Side-chain swaps in an antibody Fv against thymidylate synthase

The target is thymidylate synthase from an unclassified Sphingomonas, possibly a single domain of it.

Target sequence: MAKRTIKAVTSPTSPIYRRQPNVLSAVVNDELVMMSVQTGRYFNLNMVGAHIWRLLDSPQSLDAMVAILTETYDAPEAAIRAEVLAFLTRLERQDMVSSIGDDAG

Starting Fv, with heavy and light chains each numbered sequentially: VH: EVQLVQSGAEVKKPGASVKVSCKASGYTFTRSIMYWVRQAPGQGLEWIGEIHIYYDVKNFNEKFKSRATLTVDTSTSTAYLELSSLRSEDTAVYYCARGNNMDYWGQGTLVTVSS VL: DIQMTQSPSSLSASVGDRVTITCKASQNVFSEVAWFQQKPGKAPKGLIRSASTLMSGVPSRFSGSGSGTDFTLTISSLQPEDFATYYCQQLLDNPLTFGQGTKVEIK

Here is the predicted structure of the unmutated complex.
Amino acid sequence: MAKRTIKAVTSPTSPIYRRQPNVLSAVVNDELVMMSVQTGRYFNLNMVGAHIWRLLDSPQSLDAMVAILTETYDAPEAAIRAEVLAFLTRLERQDMVSSIGDDAG
Amino acid sequence: EVQLVQSGAEVKKPGASVKVSCKASGYTFTRSIMYWVRQAPGQGLEWIGEIHIYYDVKNFNEKFKSRATLTVDTSTSTAYLELSSLRSEDTAVYYCARGNNMDYWGQGTLVTVSS
Amino acid sequence: DIQMTQSPSSLSASVGDRVTITCKASQNVFSEVAWFQQKPGKAPKGLIRSASTLMSGVPSRFSGSGSGTDFTLTISSLQPEDFATYYCQQLLDNPLTFGQGTKVEIK
């Protein structure tokens, strides 16, 4: 039986988000406070933001985080997705999170 | 190098639609936000909306939400803004800009709406 | 909507001058502020992100500072190519809004 060569799928892979190194965090007054050691900037998170930050203890796709959060919070998936994406975009602007990909920027 | 090349100038009548293109190169198109911003003659900058391309998530300035459509063609690395029901006050230069902080901008597309 | 108000709306300066432009947000925007330079007939060019971080390729004579509601763009020694209009922008909340602009002219 001849083996068939299967061409690799060339579809773009889902971006994977990860914490940047040298970000310190602590809970202060029921909020997560984060600081970039490199820039000295602070960032306060509400409970949902703190939950997203905890999920990033390991690299995560947006879809994986949204799946977990839709089981926890009573909100439409589309609303959760938009909020998570907006939050990750804010963290990327502050150099606290990056997405793994070809252009690294 | 990062480049955004926009389609040429358009002249439209009130009530028409316009579709402006923005062809991207020099970066991973699907992993970057594309923003659309306009500038009326002699005026400041006004954000229209954005698309998070990989996820197909769009956010609009409420002022434009009913008339603006943001699309992409990932096979050509091209983003599109379509603005319908044009009015004379829509006369402006329309820019695309990419990245979390709008670090690279297209050259702009003049859209003139006159009767 | 978050309003961004720049001061002054215009200024005249000479080559070599130190120029300071301020931007005030109508509410706390943390450090979610960018600054742009625009020359007549050209697209804006990014200068500063996250209130104080220079964007790639921007000369070190440009600096940004501030957090919360009060932000400043400084040009330490004005060069001939720096005569332009400058805009601040908040990126915290929809709609993303720009200041009205500050035109820097030759004295």

All structures here are computed rather than measured, as is every verdict on whether a swap strengthens binding, weakens it or leaves it alone.

The first mutant changes heavy Ile33 to Leu, in CDR-H1, and its predicted affinity is lower than that of the starting design. Either side chain only grazes target Thr89, and heavy Asn100 even gains a hydrogen bond to target Glu92. The contacts do not explain the decline, and Ile33 stays.

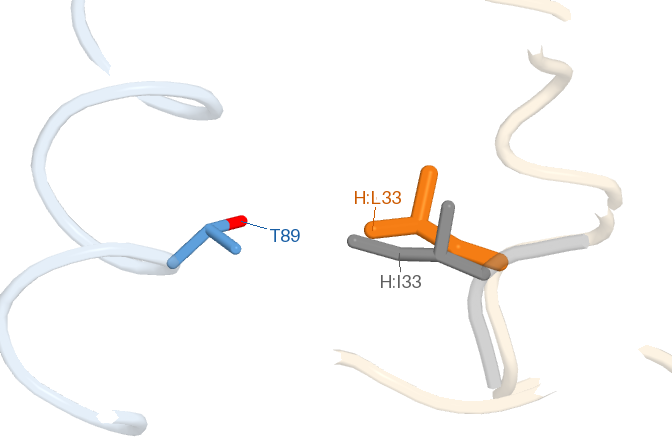
Heavy Ile33 to Leu beside target Thr89, with the old side chain in gray, the new one in orange and the target in blue. Only one of the repeated predictions is pictured each time, with dashes for its possible hydrogen bonds; the text goes by what most predictions agree on, which may be fewer bonds.

Swapping light Arg49 to Ile, in the framework, weakens the modelled interaction. Arginine forms a salt bridge with target Asp95 and a hydrogen bond to the backbone of target Arg93, whereas the shorter, uncharged isoleucine makes no lasting contact. The salt bridge from light Glu32 to target Arg93 also disappears, as do the contacts of heavy Arg31 with target Ile100 and Gly101. Lost polar pairing is a likely cause, and the starting design stands.

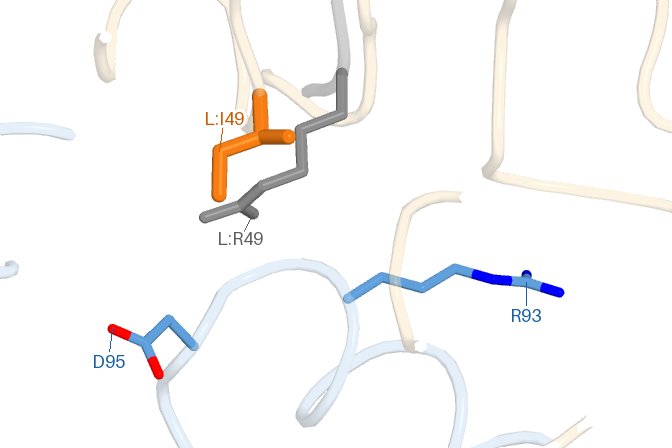
Light Arg49 to Ile, with target Arg93 and Asp95.

With heavy Asn100 to Leu, in CDR-H3, the mutant scores above the starting design. The main chain keeps its hydrogen bond to target Arg93, and the new side chain lies against target Glu92 and Arg93. Charged residues have hydrocarbon stems, and covering these probably outweighs the loss of the salt bridge between light Glu32 and target Arg93. This becomes the best design so far.

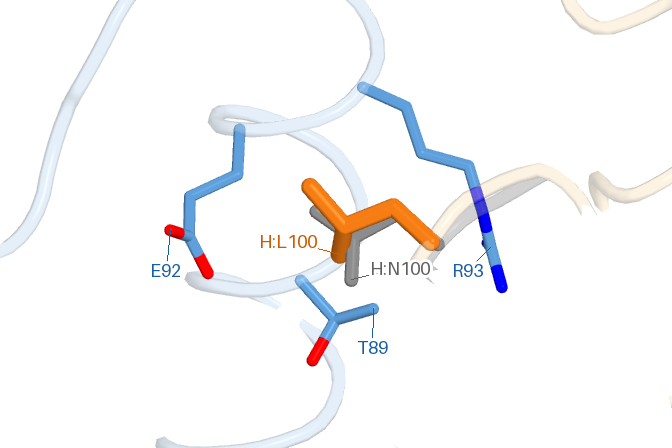
Heavy Asn100 to Leu among target Thr89, Glu92 and Arg93.

Built on that design, a mutant combining heavy Tyr55 to His with light Glu32 to Asp has higher predicted affinity. In CDR-H2, histidine keeps tyrosine's place against target Pro15, Leu62 and Leu85 and adds a hydrogen bond to target Tyr17. In CDR-L1, glutamate's salt bridge to target Arg90 and packing against target Gln94 give way to a hydrogen bond from aspartate to that glutamine. The shorter side chains may place their polar atoms better, though neither can be credited alone. Both are carried forward.

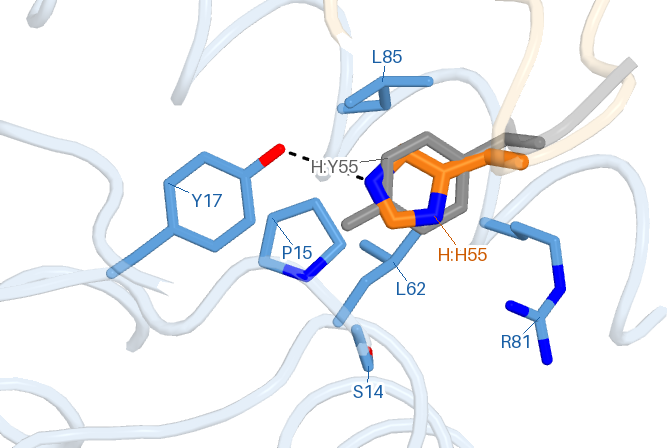
Heavy Tyr55 to His, with target Pro15, Tyr17, Leu62 and Leu85 among its neighbors.

Changing light Val29 to Ile leaves predicted affinity about level with the best design so far. Neither residue holds a contact with the target from this CDR-L1 position, so the extra carbon presumably has little to offer. The swap is not kept.

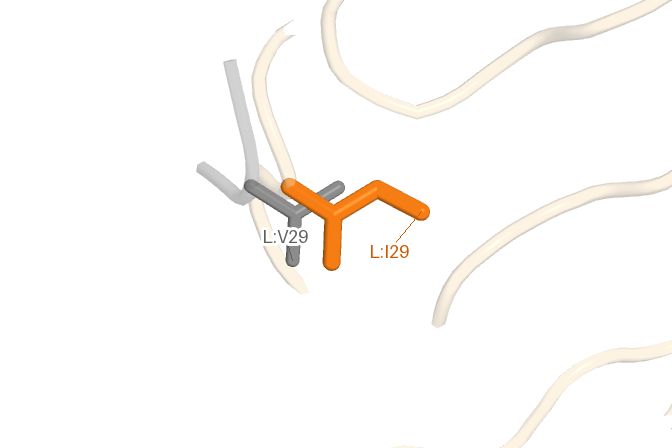
Light Val29 to Ile, with no target residue near enough to be drawn.

Heavy Asn101 to Asp, in CDR-H3, makes no clear difference to the modelled interaction. An acid could in principle pair with target Arg93, but aspartate only skims that residue, just as asparagine does, and no salt bridge forms. Asn101 remains.

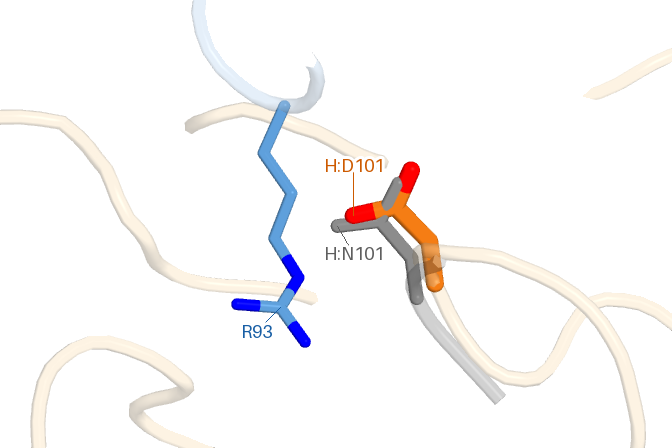
Heavy Asn101 to Asp near target Arg93.

A mutant pairing heavy Thr28 to Val with heavy Asn101 to Glu scores about the same as the best design so far. Glancing contacts become closer ones, with valine resting on target Pro12 and glutamate on target Arg93, again without a salt bridge. The added packing brings no evident net benefit, and neither swap is adopted.

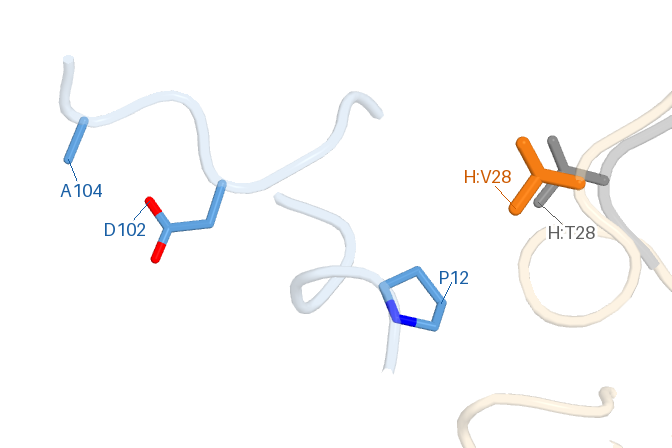
Heavy Thr28 to Val, with target Pro12, Asp102 and Ala104.

Together, heavy Arg31 to Ile and heavy Leu100 to Ser make the Fv less likely to bind, by the model. Isoleucine preserves the CDR-H1 contact with target Pro15, but its side chain cannot replace arginine's hydrogen bond to the backbone of target Ser99. Serine keeps the main-chain bond to target Arg93 while giving up leucine's packing against target Glu92 and Arg93. This mutant cannot by itself show which loss matters, and it is set aside.

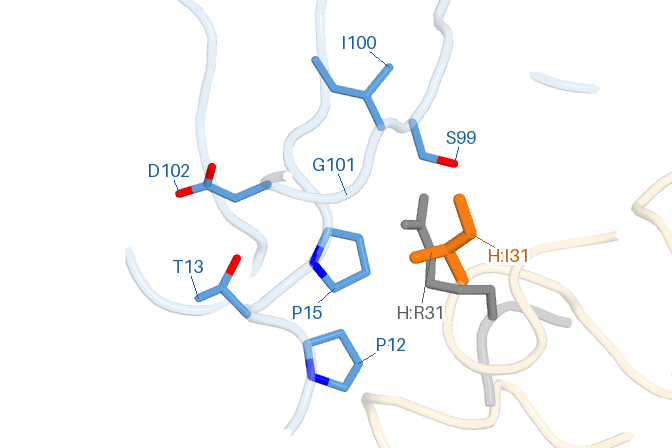
Heavy Arg31 to Ile, with nearby target residues including Thr13, Pro15, Ser99 and Ile100.

When heavy Leu100 to Ser is made alone, predicted affinity is lower than for the best design so far. The main-chain hydrogen bond survives, and the packing against target Glu92 and Arg93 is lost. Leucine now scores above both asparagine and serine, which suggests that nonpolar bulk is what counts here, and it stays. The separate effect of isoleucine at heavy position 31 remains unknown.

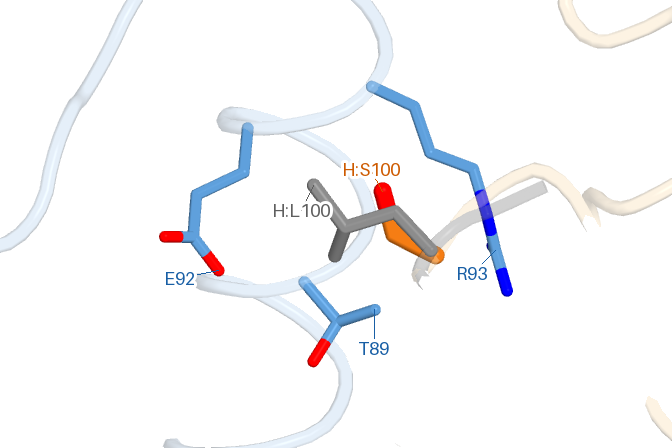
Heavy Leu100 to Ser beside target Thr89, Glu92 and Arg93.

A mutant carrying light Asp32 to Phe and light Ser50 to Leu scores far below the best design so far. Beforehand, the aspartate hydrogen-bonds to target Gln94, while the serine, in CDR-L2, bonds to the backbone of target Arg93 and through its own backbone to target Arg41. The mutant cannot be placed reliably on the target, so its contacts are unknown. Large hydrophobic groups may fit this polar region poorly, although either swap could be responsible. Both are dropped.

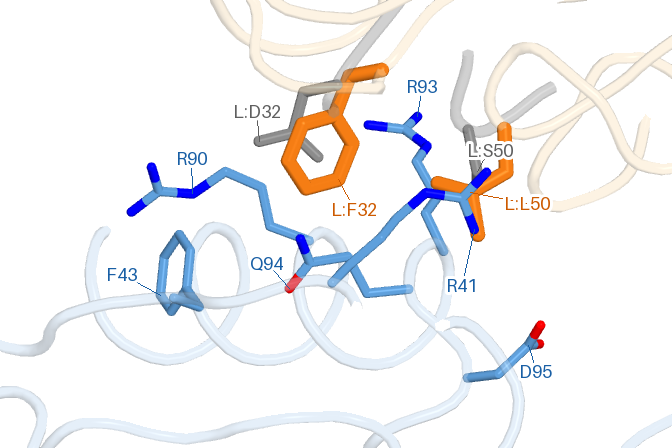
Light Asp32 to Phe and light Ser50 to Leu, with target residues including Arg41, Arg93, Gln94 and Asp95.

With heavy Tyr54 to Arg and heavy Asn59 to Gln, both in CDR-H2, the modelled interaction gets much weaker. Tyrosine lies along target Thr13, Ser14 and Pro15 and hydrogen-bonds to that serine's backbone. Of these, arginine keeps only the proline contact, reaching instead for hydrogen bonds with target Tyr17 and Ser99 and a salt bridge with target Asp102. Glutamine scarcely meets the target, and heavy Leu100 loses its packing against target Arg93. The new polar links may be poor compensation for a well-seated ring, since polar groups must shed water to pair, but the swaps are not tested apart. Neither is kept.

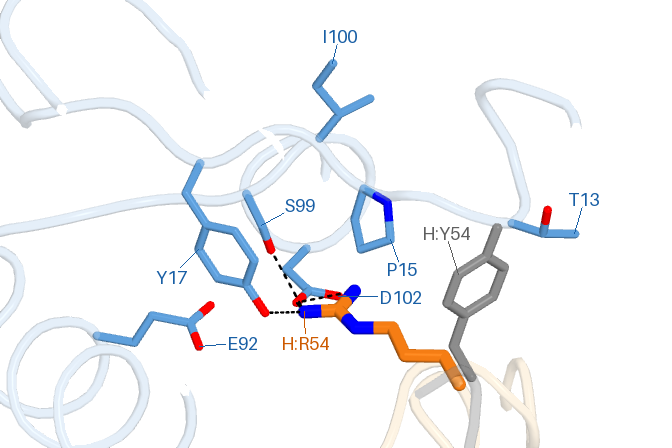
Heavy Tyr54 to Arg, with target residues including Thr13, Pro15, Tyr17, Ser99 and Asp102.

After a swap of heavy Thr30 to Ile, in CDR-H1, predicted affinity is essentially unchanged. A faint contact with target Pro12 disappears, while neighboring heavy Arg31 gains hydrogen bonding to target Thr13. The position appears peripheral, and Thr30 is retained.

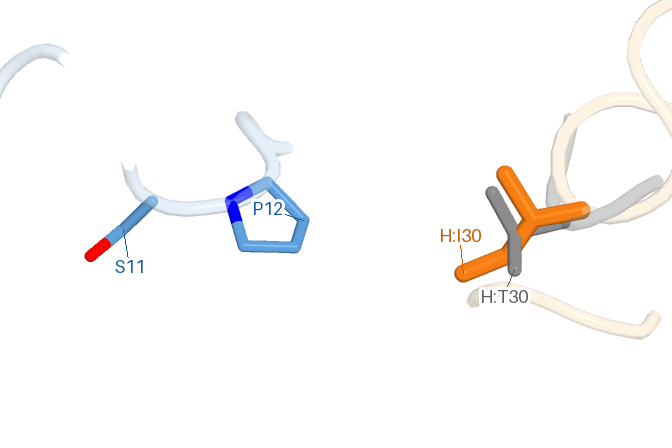
Heavy Thr30 to Ile near target Ser11 and Pro12.

Light Leu92 to Ala, in CDR-L3, leaves the Fv about as likely to bind, by the model. Leucine's packing against target Arg90 is replaced by a main-chain hydrogen bond to the same residue, and light Phe30 comes to rest on target Phe43. These changes may offset one another. The best design so far keeps its leucine.

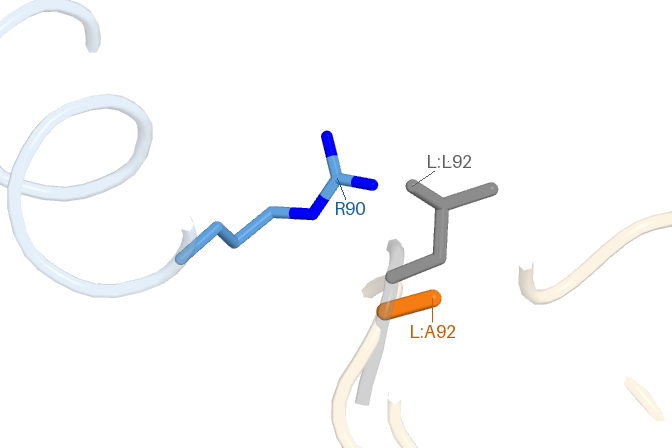
Light Leu92 to Ala beside target Arg90.

Swapping light Ser52 to Asp, in CDR-L2, strengthens the modelled interaction. Serine's hydrogen bond to target Arg41 becomes a salt bridge, while light Ser50 loses its backbone bond to that arginine. Further off, light Phe30 settles against target Tyr42 and Phe43, and heavy Asn101 against target Arg93. Similar Phe30 packing accompanies heavy Asn101 to Asp without benefit, so the new charge pair is the likelier explanation. This mutant becomes the best design so far.

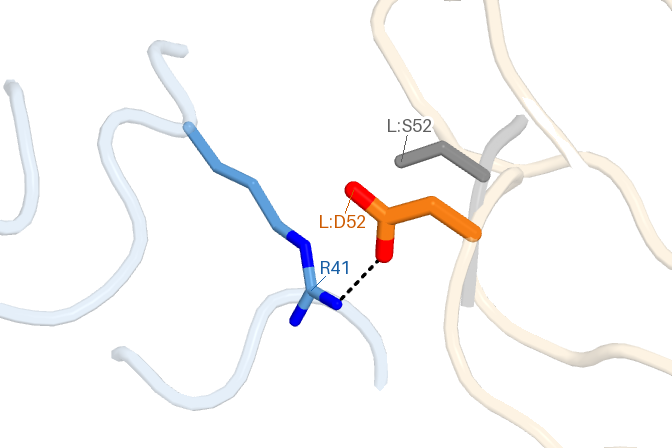
Light Ser52 to Asp next to target Arg41.

Combining heavy Tyr54 to His with light Arg49 to Tyr gives far lower predicted affinity than that design has. Histidine still touches target Ser14 and Pro15, but loses the contact with target Thr13 and the hydrogen bond to the serine's backbone. Tyrosine at light position 49 finds no stable partner, so an apparent repulsion from target Arg41 is relieved, but the salt bridge to target Asp95 is forfeited. Either position could account for the fall, and both swaps are discarded.

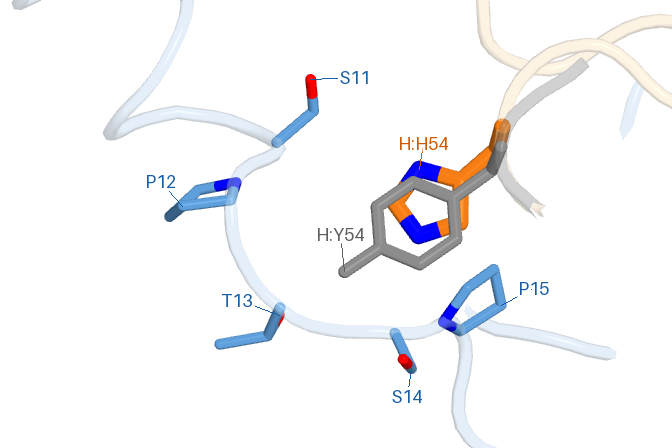
Heavy Tyr54 to His along the target loop from Ser11 to Pro15.

The best design overall carries heavy Tyr55 to His, heavy Asn100 to Leu, light Glu32 to Asp and light Ser52 to Asp. Its predicted affinity is far higher than that of the starting Fv, although its interface is modelled with only moderate confidence.

Its sequence is: VH: EVQLVQSGAEVKKPGASVKVSCKASGYTFTRSIMYWVRQAPGQGLEWIGEIHIYHDVKNFNEKFKSRATLTVDTSTSTAYLELSSLRSEDTAVYYCARGLNMDYWGQGTLVTVSS VL: DIQMTQSPSSLSASVGDRVTITCKASQNVFSDVAWFQQKPGKAPKGLIRSADTLMSGVPSRFSGSGSGTDFTLTISSLQPEDFATYYCQQLLDNPLTFGQGTKVEIK

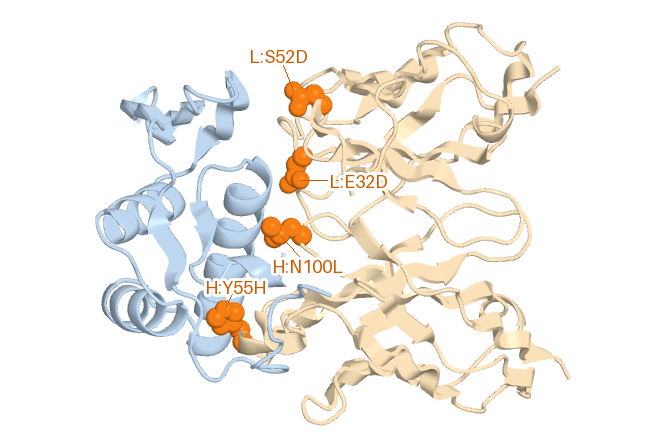
The whole final complex, with the target in pale blue, the Fv in pale orange and the side chains that differ from the start as orange spheres.

The predictions favor a binder that surrounds target Arg93 and complements the charges nearby. Heavy position 100 is best served by a nonpolar side chain such as leucine, lying against target Glu92 and Arg93. Light position 52 prefers an acid facing target Arg41, and light position 49 an arginine facing target Asp95. Small polar residues appear to suit light positions 32 and 50: in the final model, light Asp32 forms a salt bridge with target Arg93, which light Ser50 and Leu91 also hold by hydrogen bonds.

On the less polar patch around target Pro15 and Leu85, the predictions favor rings that both pack and hydrogen-bond, namely heavy Tyr54 and His55, though the evidence for each comes from paired swaps. They argue against a small polar residue at heavy position 100, leucine at heavy position 33 and loss of the positive charge at light position 49. With less certainty about the individual swaps, they also discourage replacing heavy Tyr54 or putting bulky hydrophobic residues at light positions 32 and 50 together. The swaps tried at heavy positions 28, 30 and 101 and light positions 29 and 92 make little difference to predicted binding.